# Editing a Minibinder Against a Transposase N-Terminal Domain

The target is the N-terminal domain of an InsH transposase from Candidatus Kuenenbacteria; transposases are enzymes that move DNA segments. The binder is a 77-residue minibinder. Every structure and every binding outcome below was computed, not measured in a laboratory.

Target sequence: MQHPTDKTSKMLLTTEAELFDKLIDKNDPFRKLEKIIDFDELSEPLRECYSDIGSDGIDVAKGFKALLVQFWEDYSDREMEKALRYNIAIRWFAGFSLTEDTPDHSYFGKLRRRIGPSKLADIFNRVNAILKQYGLFGID

Starting binder sequence: MRRLRSFDSDDDLEELARQARRVLKEYPGEPEAALYIALVAEYIGAVLGASGSPSPRAREAYREVRELLREAKAAMR

This is the structural model for those sequences.
């Protein structure tokens, strides 16, 4: 027998990690990628872009992962705003907690303009090195 | 050995697109290949945005890599 207080208590006992584990497909491509790439470490070259912004409040890794999803899905800025807010797999990958506020569409254009090709080249070179160690590329 | 940060000529961008095509051919359906191609697309897009007046060759390289990304995603399960 259940009443509203019991349901609320059960929700408080379930961690977000458990919820994401249950709700996101085990074969989701970003689950596989997270096993071989530390996206938080990968985003470190971008920290210079964020250090002077102060109270924007969004961690650089979250911003980078959101932009990656946007390119991956070919979303417009408005589509990405909606996806980040309402799609649990995208929220999980980008690192936003289930109740955390997510940015509006203007955020993504601003972030892309702050990230120059030089910083993206650094990230690309790091990813390329990781993938070569994994045996995916014999090109050099 | 040169790194990606100095790849911004039309010849360089076209070589990046050729590399993306080889990666797709060799690793169809692998999320790692799609990630590689997505990062190439993001880089070329950033070069175009910084240019202000990108050449037709640079725009075509970008278009080709975006299409390769769609193909890579379609090949995944």
């Amino acid at each position: 027998m259940q009443h509203p207080t019991d349901k609320t208590s059960k929700m408080l006992l379930t961690t977000e990690a458990e919820l994401f584990d249950k709700l996101i497909d085990k074969n989701d491509p970003f689950r596989k990628l997270e096993k071989i790439i530390d996206f938080d470490e990968l985003s470190e070259p971008l920290r210079e872009c964020y250090s002077d912004i102060g109270s924007d409040g969004i961690d650089v890794a979250k911003g980078f992962k959101a932009l990656l999803v946007q390119f991956w899905e070919d979303y417009s800025d408005r589509e990405m705003e909606k996806a980040l807010r309402y799609n649990i797999a995208i929220r999980w990958f980008a690192g936003f907690s289930l109740t955390e506020d997510t940015p509006d569409h203007s955020y993504f254009g601003k972030l892309r303009r702050r990230i120059g090709p030089s910083k993206l080249a650094d990230i690309f070179n790091r990813v390329n090195a990781i993938l070569k160690q994994y045996g995916l590329f014999g090109i050099d | 050995m040169r790194r990606l940060r100095s790849f911004d000529s039309d010849d360089d961008l076209e070589e990046l697109a050729r590399q993306a095509r080889r990666v797709l051919k060799e690793y169809p359906g692998e999320p790692e290949a799609a990630l590689y191609i997505a990062l190439v697309a993001e880089y070329i897009g950033a070069v175009l945005g910084a240019s202000g007046s990108p050449s037709p060759r640079a725009r075509e390289a970008y278009r080709e890599v975006r299409e390769l990304l769609r193909e890579a995603k379609a090949a995944m399960r």

The target site is mostly helical and largely greasy, with Phe64, Leu68, Phe71, Trp72, Leu120, Phe124 and Val127 among its nonpolar residues. Charged residues, including Arg113, Glu73 and Asp74, lie among them. The binder's second helix, roughly residues 31 to 50, supplied most of the starting contacts. Each step below made two edits to the parent, the best design so far.

## Step 1: asparagine in place of Glu42, isoleucine in place of Val47

The edits were asparagine in place of Glu42 and isoleucine in place of Val47, both on helix 2. Together they were expected to hurt badly, so the parent stayed as it was. In the parent, Glu42 packed on target Phe71 and Leu120, and Val47 on target Pro117. The variant had no reliable predicted placement, so there were no new contacts to compare, and such modest changes do not readily explain so large a drop.

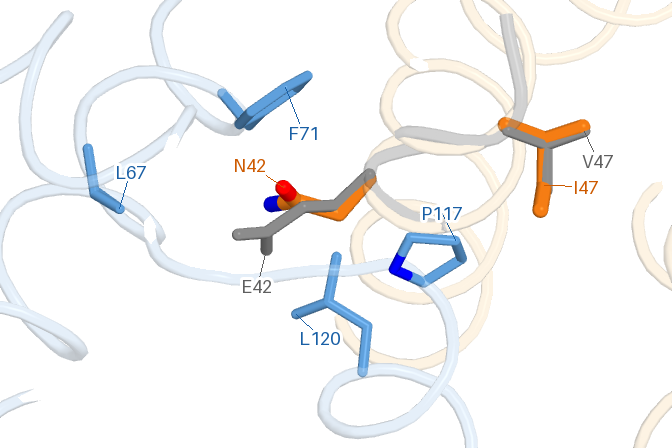
Binder edits Glu42 to asparagine and Val47 to isoleucine near target Phe71, Pro117 and Leu120, laid onto the parent's pose, with old side chains gray, new ones orange and target residues blue. Each close-up shows one of several predicted models, with close polar atoms joined by dashes; only those that persist from model to model count as bonds in the text.

## Step 2: serine in place of Leu4, leucine in place of Pro31

With serine in place of Leu4, in the N-terminal loop, and leucine in place of Pro31, on helix 2, the design scored far below the parent, which was kept. Leu4 had packed on target Ala121 and Phe124, and its backbone had hydrogen-bonded to Asn125; Ser4 held none of this. Leu31 kept target Lys32 and Leu33 and exchanged Pro29 for Trp72. Small, polar serine probably could not replace leucine's greasy contact, though the share due to each edit is unknown.

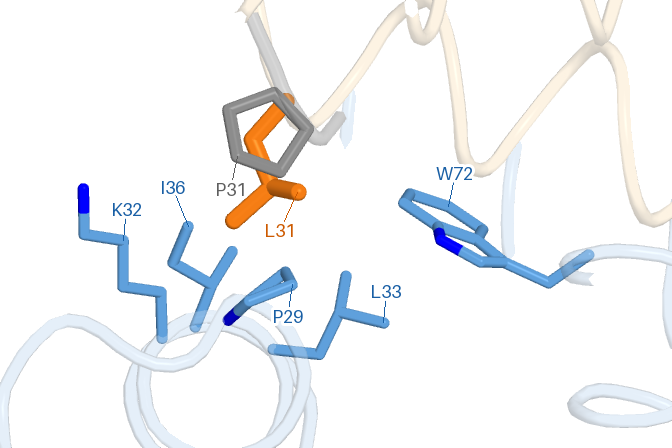
Binder edit Pro31 to leucine near target Pro29, Lys32, Leu33, Ile36 and Trp72.

## Step 3: alanine in place of Tyr36, tyrosine in place of Ala38

Alanine in place of Tyr36 and tyrosine in place of Ala38, both on helix 2, were expected to hurt badly as a pair, and the parent remained. Tyr36 had packed on target Phe124, Leu131 and Phe137, whereas Ala36 made only marginal contact with the target. Tyr38 gained packing on target Phe64, Leu68 and Phe71, plus a side-chain hydrogen bond to the backbone of Leu68. Those gains did not rescue the prediction, perhaps because alanine is too small to fill tyrosine's place.

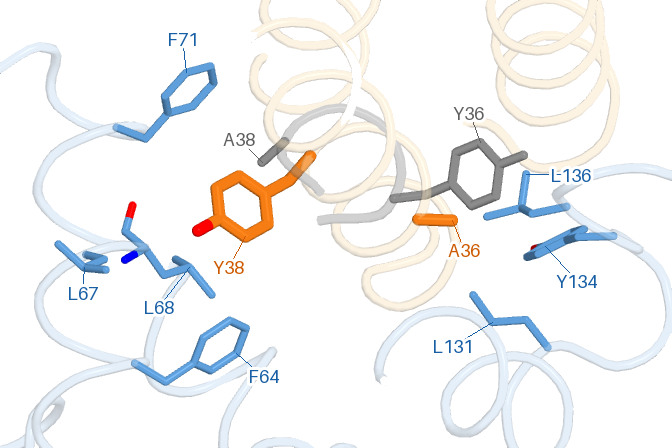
Binder edits Tyr36 to alanine and Ala38 to tyrosine near target Phe64, Leu68, Phe71, Leu131 and Leu136.

## Step 4: alanine in place of Glu42, alanine in place of Leu69

Alanine in place of Glu42, on helix 2, and alanine in place of Leu69, on helix 3, scored above the parent. This design became the new parent. Ala42 still packed on target Phe71 and Leu120, as Glu42 had. Residue 69 had only grazed target Phe71 and Trp72, and still did. Elsewhere, the backbone of Ala34 gained a hydrogen bond to target Trp72, while Lys73 lost one to that residue's backbone. A small nonpolar side chain may suit the greasy surroundings of position 42 better than a charged one, but the edits were not separated.

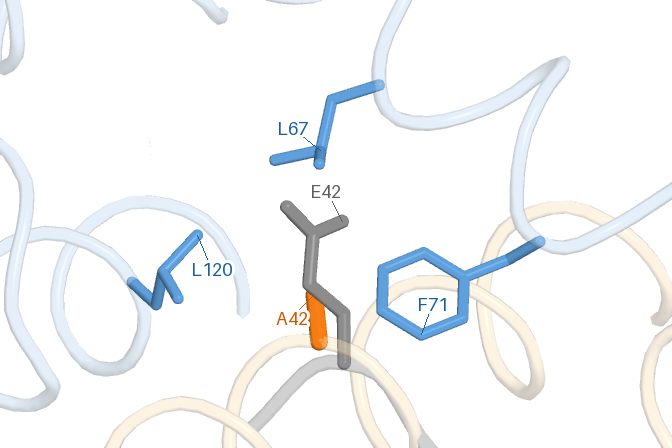
Binder edit Glu42 to alanine near target Leu67, Phe71 and Leu120.

## Step 5: serine in place of Val47, glutamate in place of Ala69

Next came serine in place of Val47 and glutamate in place of Ala69. The pair scored far below the parent, which was retained. Val47 had packed on target Pro117, and Ala69 had lightly touched target Phe71 and Trp72. No trustworthy arrangement was predicted for the variant, so its contacts cannot be read. Both edits put polar groups beside nonpolar residues, a plausible but unproven reason.

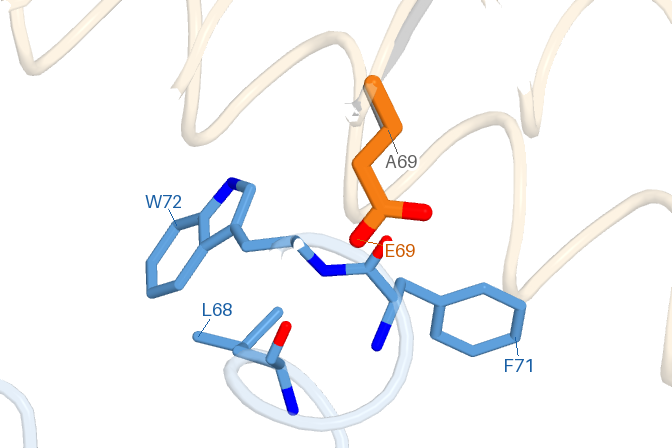
Binder edit Ala69 to glutamate near target Leu68, Phe71 and Trp72, laid onto the parent's pose.

## Step 6: tyrosine in place of Leu39, leucine in place of Arg77

Tyrosine in place of Leu39, on helix 2, and leucine in place of Arg77, at the C-terminus, were expected to hurt badly, so the parent was unchanged. Leu39 had packed on target Phe64, Ile123, Phe124 and Val127, and the backbone of Arg77 had hydrogen-bonded to target Lys32. The variant's pose could not be predicted with confidence. Tyrosine is larger than leucine and carries a polar hydroxyl, either of which could be unwelcome among those nonpolar residues.

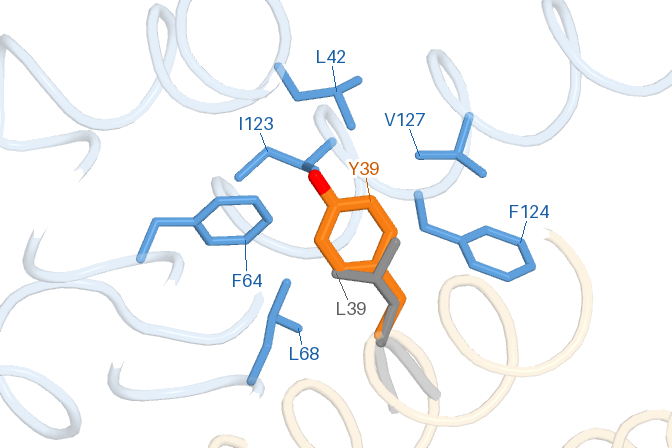
Binder edit Leu39 to tyrosine near target Leu42, Phe64, Ile123, Phe124 and Val127, laid onto the parent's pose.

## Step 7: lysine in place of Arg5, isoleucine in place of Leu35

Both edits here were conservative: lysine in place of Arg5, in the N-terminal loop, and isoleucine in place of Leu35, on helix 2. Even so, the design scored far below the parent, which stood. Arg5 had merely brushed target Ala121, while Leu35 had packed on target Ile37, Leu42, Leu68 and Val127. The variant gave no dependable pose. Isoleucine is as greasy as leucine but differently branched, so shape may matter at position 35; the contacts cannot confirm it.

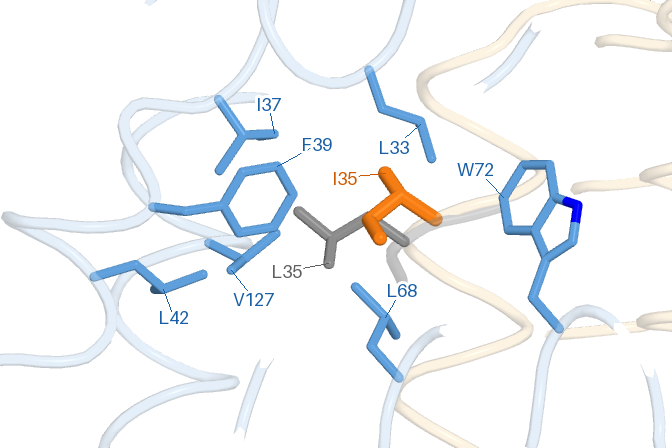
Binder edit Leu35 to isoleucine near target Ile37, Leu42, Leu68, Trp72 and Val127.

## Step 8: glutamate in place of Val40, methionine in place of Tyr43

Glutamate in place of Val40 and methionine in place of Tyr43, both on helix 2, scored about level with the parent, which was kept. Val40 had packed on target Phe124, but Glu40 only skimmed Asn128. Tyr43 had packed on target Pro117, Leu120 and Ala121; Met43 kept Ala121 and added Phe124 and Asn125. The predicted pose shifted as well. Methionine's greasy contacts may have offset the packing lost at position 40.

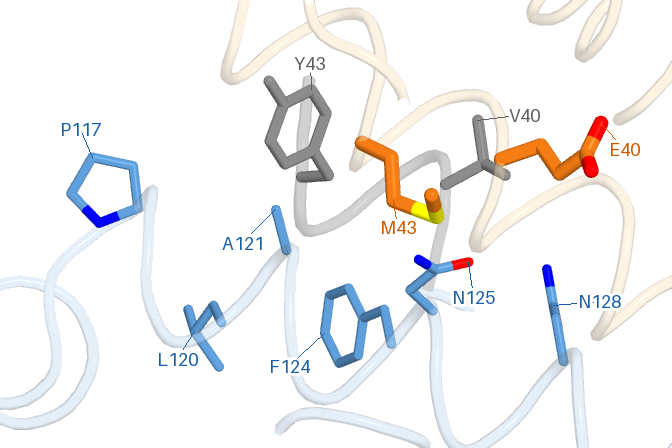
Binder edits Val40 to glutamate and Tyr43 to methionine near target Pro117, Ala121, Phe124, Asn125 and Asn128.

## Step 9: isoleucine in place of Arg5, histidine in place of Arg70

Isoleucine in place of Arg5 and histidine in place of Arg70, on helix 3, were expected to hurt badly, and the parent did not change. Ile5 touched target Ala121 as faintly as Arg5 had. Arg70 had both packed on target Asp74 and formed a salt bridge with it; His70 kept only the packing. Losing that pairing of opposite charges is a likely contributor, though it may not account for the whole drop.

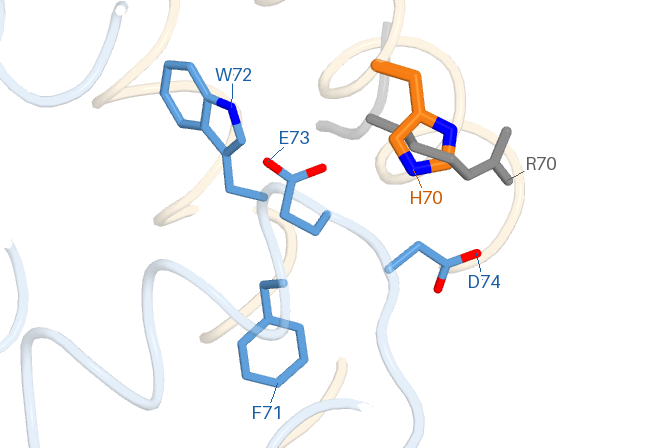
Binder edit Arg70 to histidine near target Phe71, Trp72, Glu73 and Asp74.

## Step 10: tryptophan in place of Leu35, leucine in place of Ala42

Tryptophan in place of Leu35 and leucine in place of Ala42 enlarged two helix 2 side chains. The result scored far below the parent, which was retained. Trp35 reached target Leu33, Phe39 and Trp72 but lost Leu42 and Val127. Leu42 in the binder kept target Phe71, gained Leu68 and lost Leu120. The pose shifted, perhaps because the extra bulk did not fit, although bulk cannot explain the earlier isoleucine result at position 35.

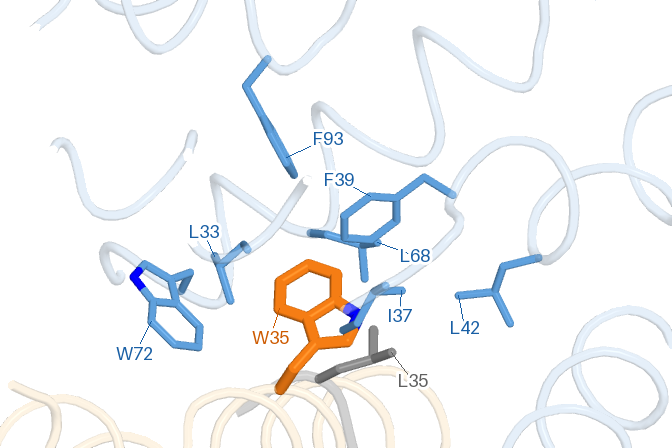
Binder edit Leu35 to tryptophan near target Leu33, Ile37, Phe39, Leu68 and Trp72.

## Step 11: lysine in place of Gln19, isoleucine in place of Ala34

Lysine in place of Gln19, on helix 1, and isoleucine in place of Ala34, on helix 2, were expected to hurt badly, leaving the parent in place. Lys19 packed on target Ile139, which Gln19 had barely met. Ile34 packed on target Trp72 but lost the backbone hydrogen bond that Ala34 had made to it. The larger side chain at position 34 may have cost that bond, though the pair was not split.

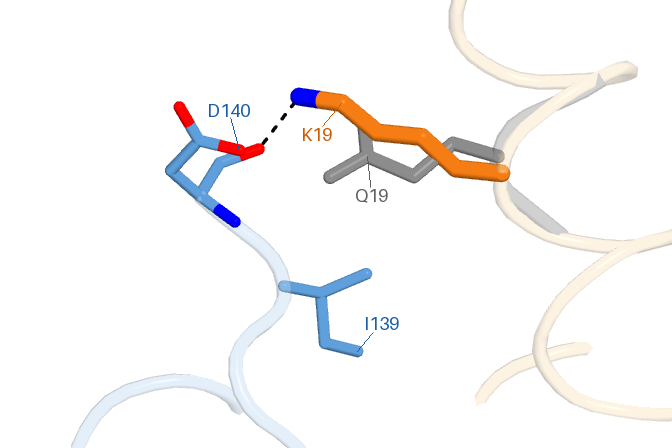
Binder edit Gln19 to lysine near target Ile139 and Asp140.

## Step 12: tyrosine in place of Leu35, tyrosine in place of Leu39

Tyrosine in place of Leu35 and tyrosine in place of Leu39 scored far below the parent, which was kept. The two leucines had packed on a shared greasy surface that included target Ile37, Leu68, Phe124 and Val127. No reliable pose emerged for the variant. Adding two polar hydroxyls there is a plausible cause.

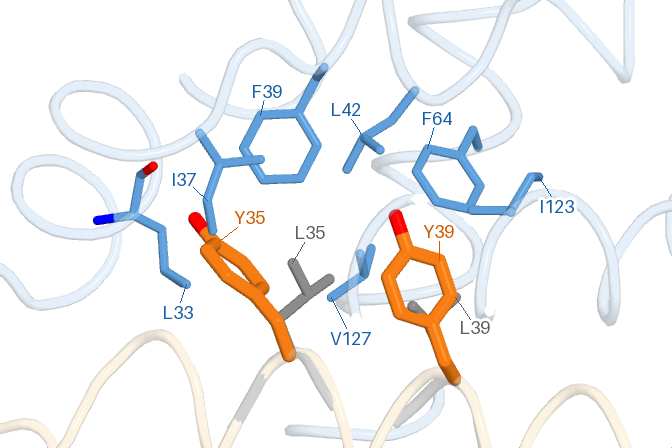
Binder edits Leu35 to tyrosine and Leu39 to tyrosine near target Ile37, Leu42, Phe64, Ile123 and Val127, laid onto the parent's pose.

## Step 13: arginine in place of Gln19, aspartate in place of Ala69

Arginine in place of Gln19 and aspartate in place of Ala69 were expected to hurt badly, so the parent stood. Gln19 had grazed target Ile139 and Asp140, and Ala69 had grazed target Phe71 and Trp72. The variant's placement was again uncertain. A negative charge beside those two aromatic residues may be unfavorable, but neither edit was tested alone.

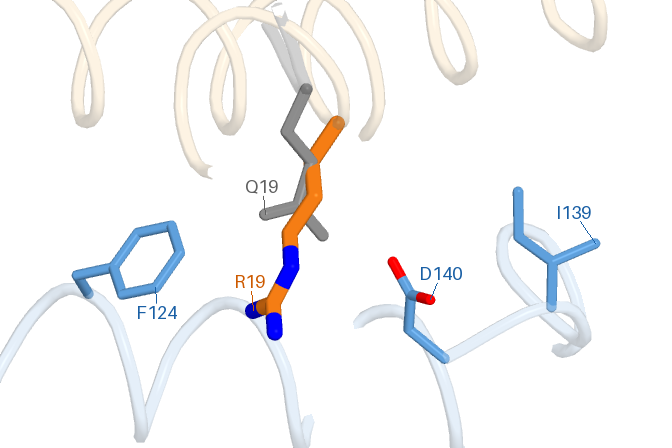
Binder edit Gln19 to arginine near target Phe124, Ile139 and Asp140.

## Step 14: arginine in place of Tyr27, glutamate in place of Gly49

Arginine in place of Tyr27, in the loop before helix 2, and glutamate in place of Gly49, near that helix's end, scored above the parent and became the new parent. Tyr27 had hydrogen-bonded to the backbone of target Leu136 and Gly138 and packed on Leu136 and Phe137. Arg27 hydrogen-bonded instead to the backbone of Tyr134 and kept only the Leu136 packing. Gly49 had made no steady contact; Glu49 packed on target Arg113 and formed a salt bridge with it. That new pairing of opposite charges may have helped, but the edits were not separated.

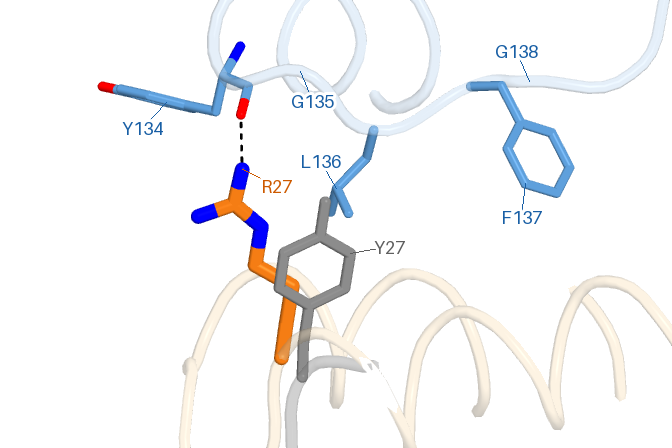
Binder edit Tyr27 to arginine near target Tyr134, Gly135, Leu136, Phe137 and Gly138.

## Step 15: glutamate in place of Ala34, arginine in place of Ala41

Glutamate in place of Ala34 and arginine in place of Ala41, both on helix 2, were expected to hurt, and the parent remained. Glu34 packed on and hydrogen-bonded to target Trp72, replacing Ala34's backbone bond. Arg41 kept target Phe71 and added a salt bridge with Asp74. Binder Arg66 already paired with Asp74, so the extra charge may have added little, while Leu35 lost its packing on target Ile37 and Val127.

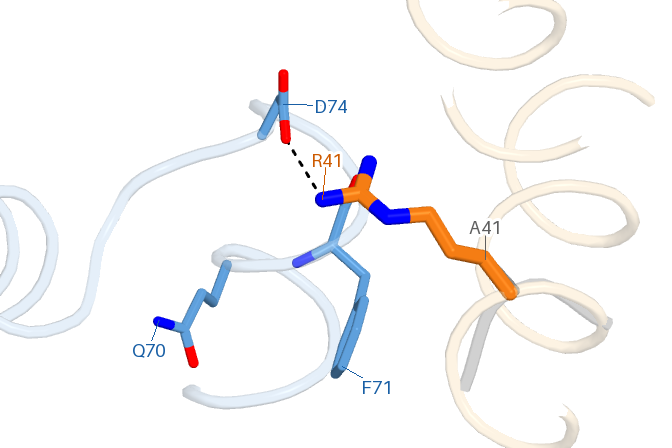
Binder edit Ala41 to arginine near target Gln70, Phe71 and Asp74.

## Step 16: methionine in place of Tyr36, alanine in place of Val40

Methionine in place of Tyr36 and alanine in place of Val40 scored about the same as the parent, which was kept. Met36 held on to target Phe124 and Leu131 and added Val127, Asn128 and Phe137. Ala40 only lightly touched Phe124, where Val40 had packed. Methionine is large and nonpolar, which may be why it could stand in for tyrosine.

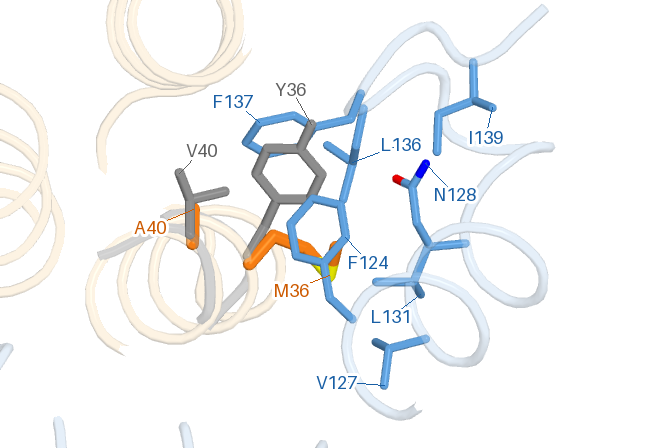
Binder edits Tyr36 to methionine and Val40 to alanine near target Phe124, Val127, Asn128, Leu131 and Phe137.

## Step 17: phenylalanine in place of Leu39, leucine in place of Arg70

Phenylalanine in place of Leu39 and leucine in place of Arg70 scored below the parent, which was unchanged. Phe39 kept target Phe124 and Val127, gained Leu68 and a backbone hydrogen bond to Asn128, but lost Phe64 and Ile123. Leu70 lost even the light contact Arg70 had with target Asp74. The pose differed too, perhaps because phenylalanine is bulkier than leucine.

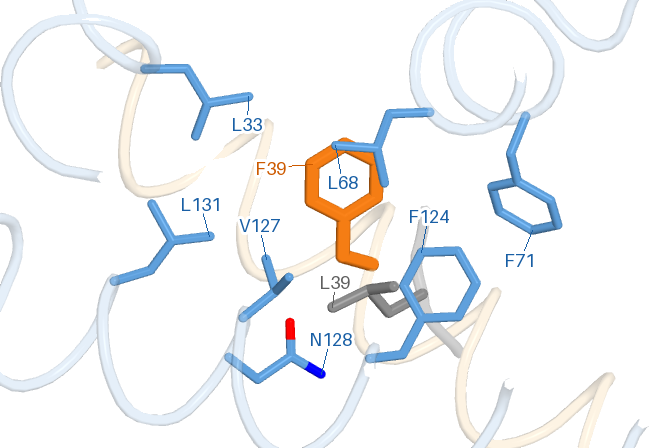
Binder edit Leu39 to phenylalanine near target Leu68, Phe71, Phe124, Val127 and Asn128.

## The best design

The overall best was the design from step 14, which scored far above the start. It carried Arg27, Ala42, Glu49 and Ala69, and its interface was predicted with confidence.

Final binder sequence: MRRLRSFDSDDDLEELARQARRVLKERPGEPEAALYIALVAAYIGAVLEASGSPSPRAREAYREVRELAREAKAAMR

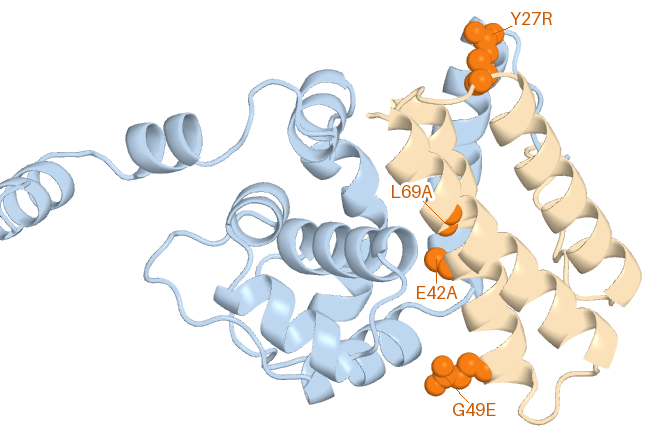
The whole final complex, with the target pale blue, the binder pale orange, and the side chains that differ from the start as orange spheres.

## What this target wants from a binder

The predictions favored a greasy face on helix 2. Leucine was the best choice tried at positions 35 and 39: isoleucine, tryptophan and tyrosine at 35, and tyrosine and phenylalanine at 39, all came in designs that scored lower, though always alongside another edit. Position 36 seemed to need a large side chain, either tyrosine or methionine. Position 43 accepted tyrosine or methionine, and position 40 appeared forgiving.

Small residues were favored where the helix ran close to target Phe71 and Trp72. Alanine was the best seen at 34 and 42, and position 69 fared poorly with acidic residues. Valine at 47, against target Pro117, outperformed isoleucine and serine, again only in paired tests.

Charge looked most useful at the rim, facing an opposite partner: Glu49 with target Arg113, Arg66 with Asp74, and Lys73 with Glu73. The predictions advised against adding bulk or polar groups to the leucine-lined center, and suggested that a new contact is worth little if it disturbs the packing already there.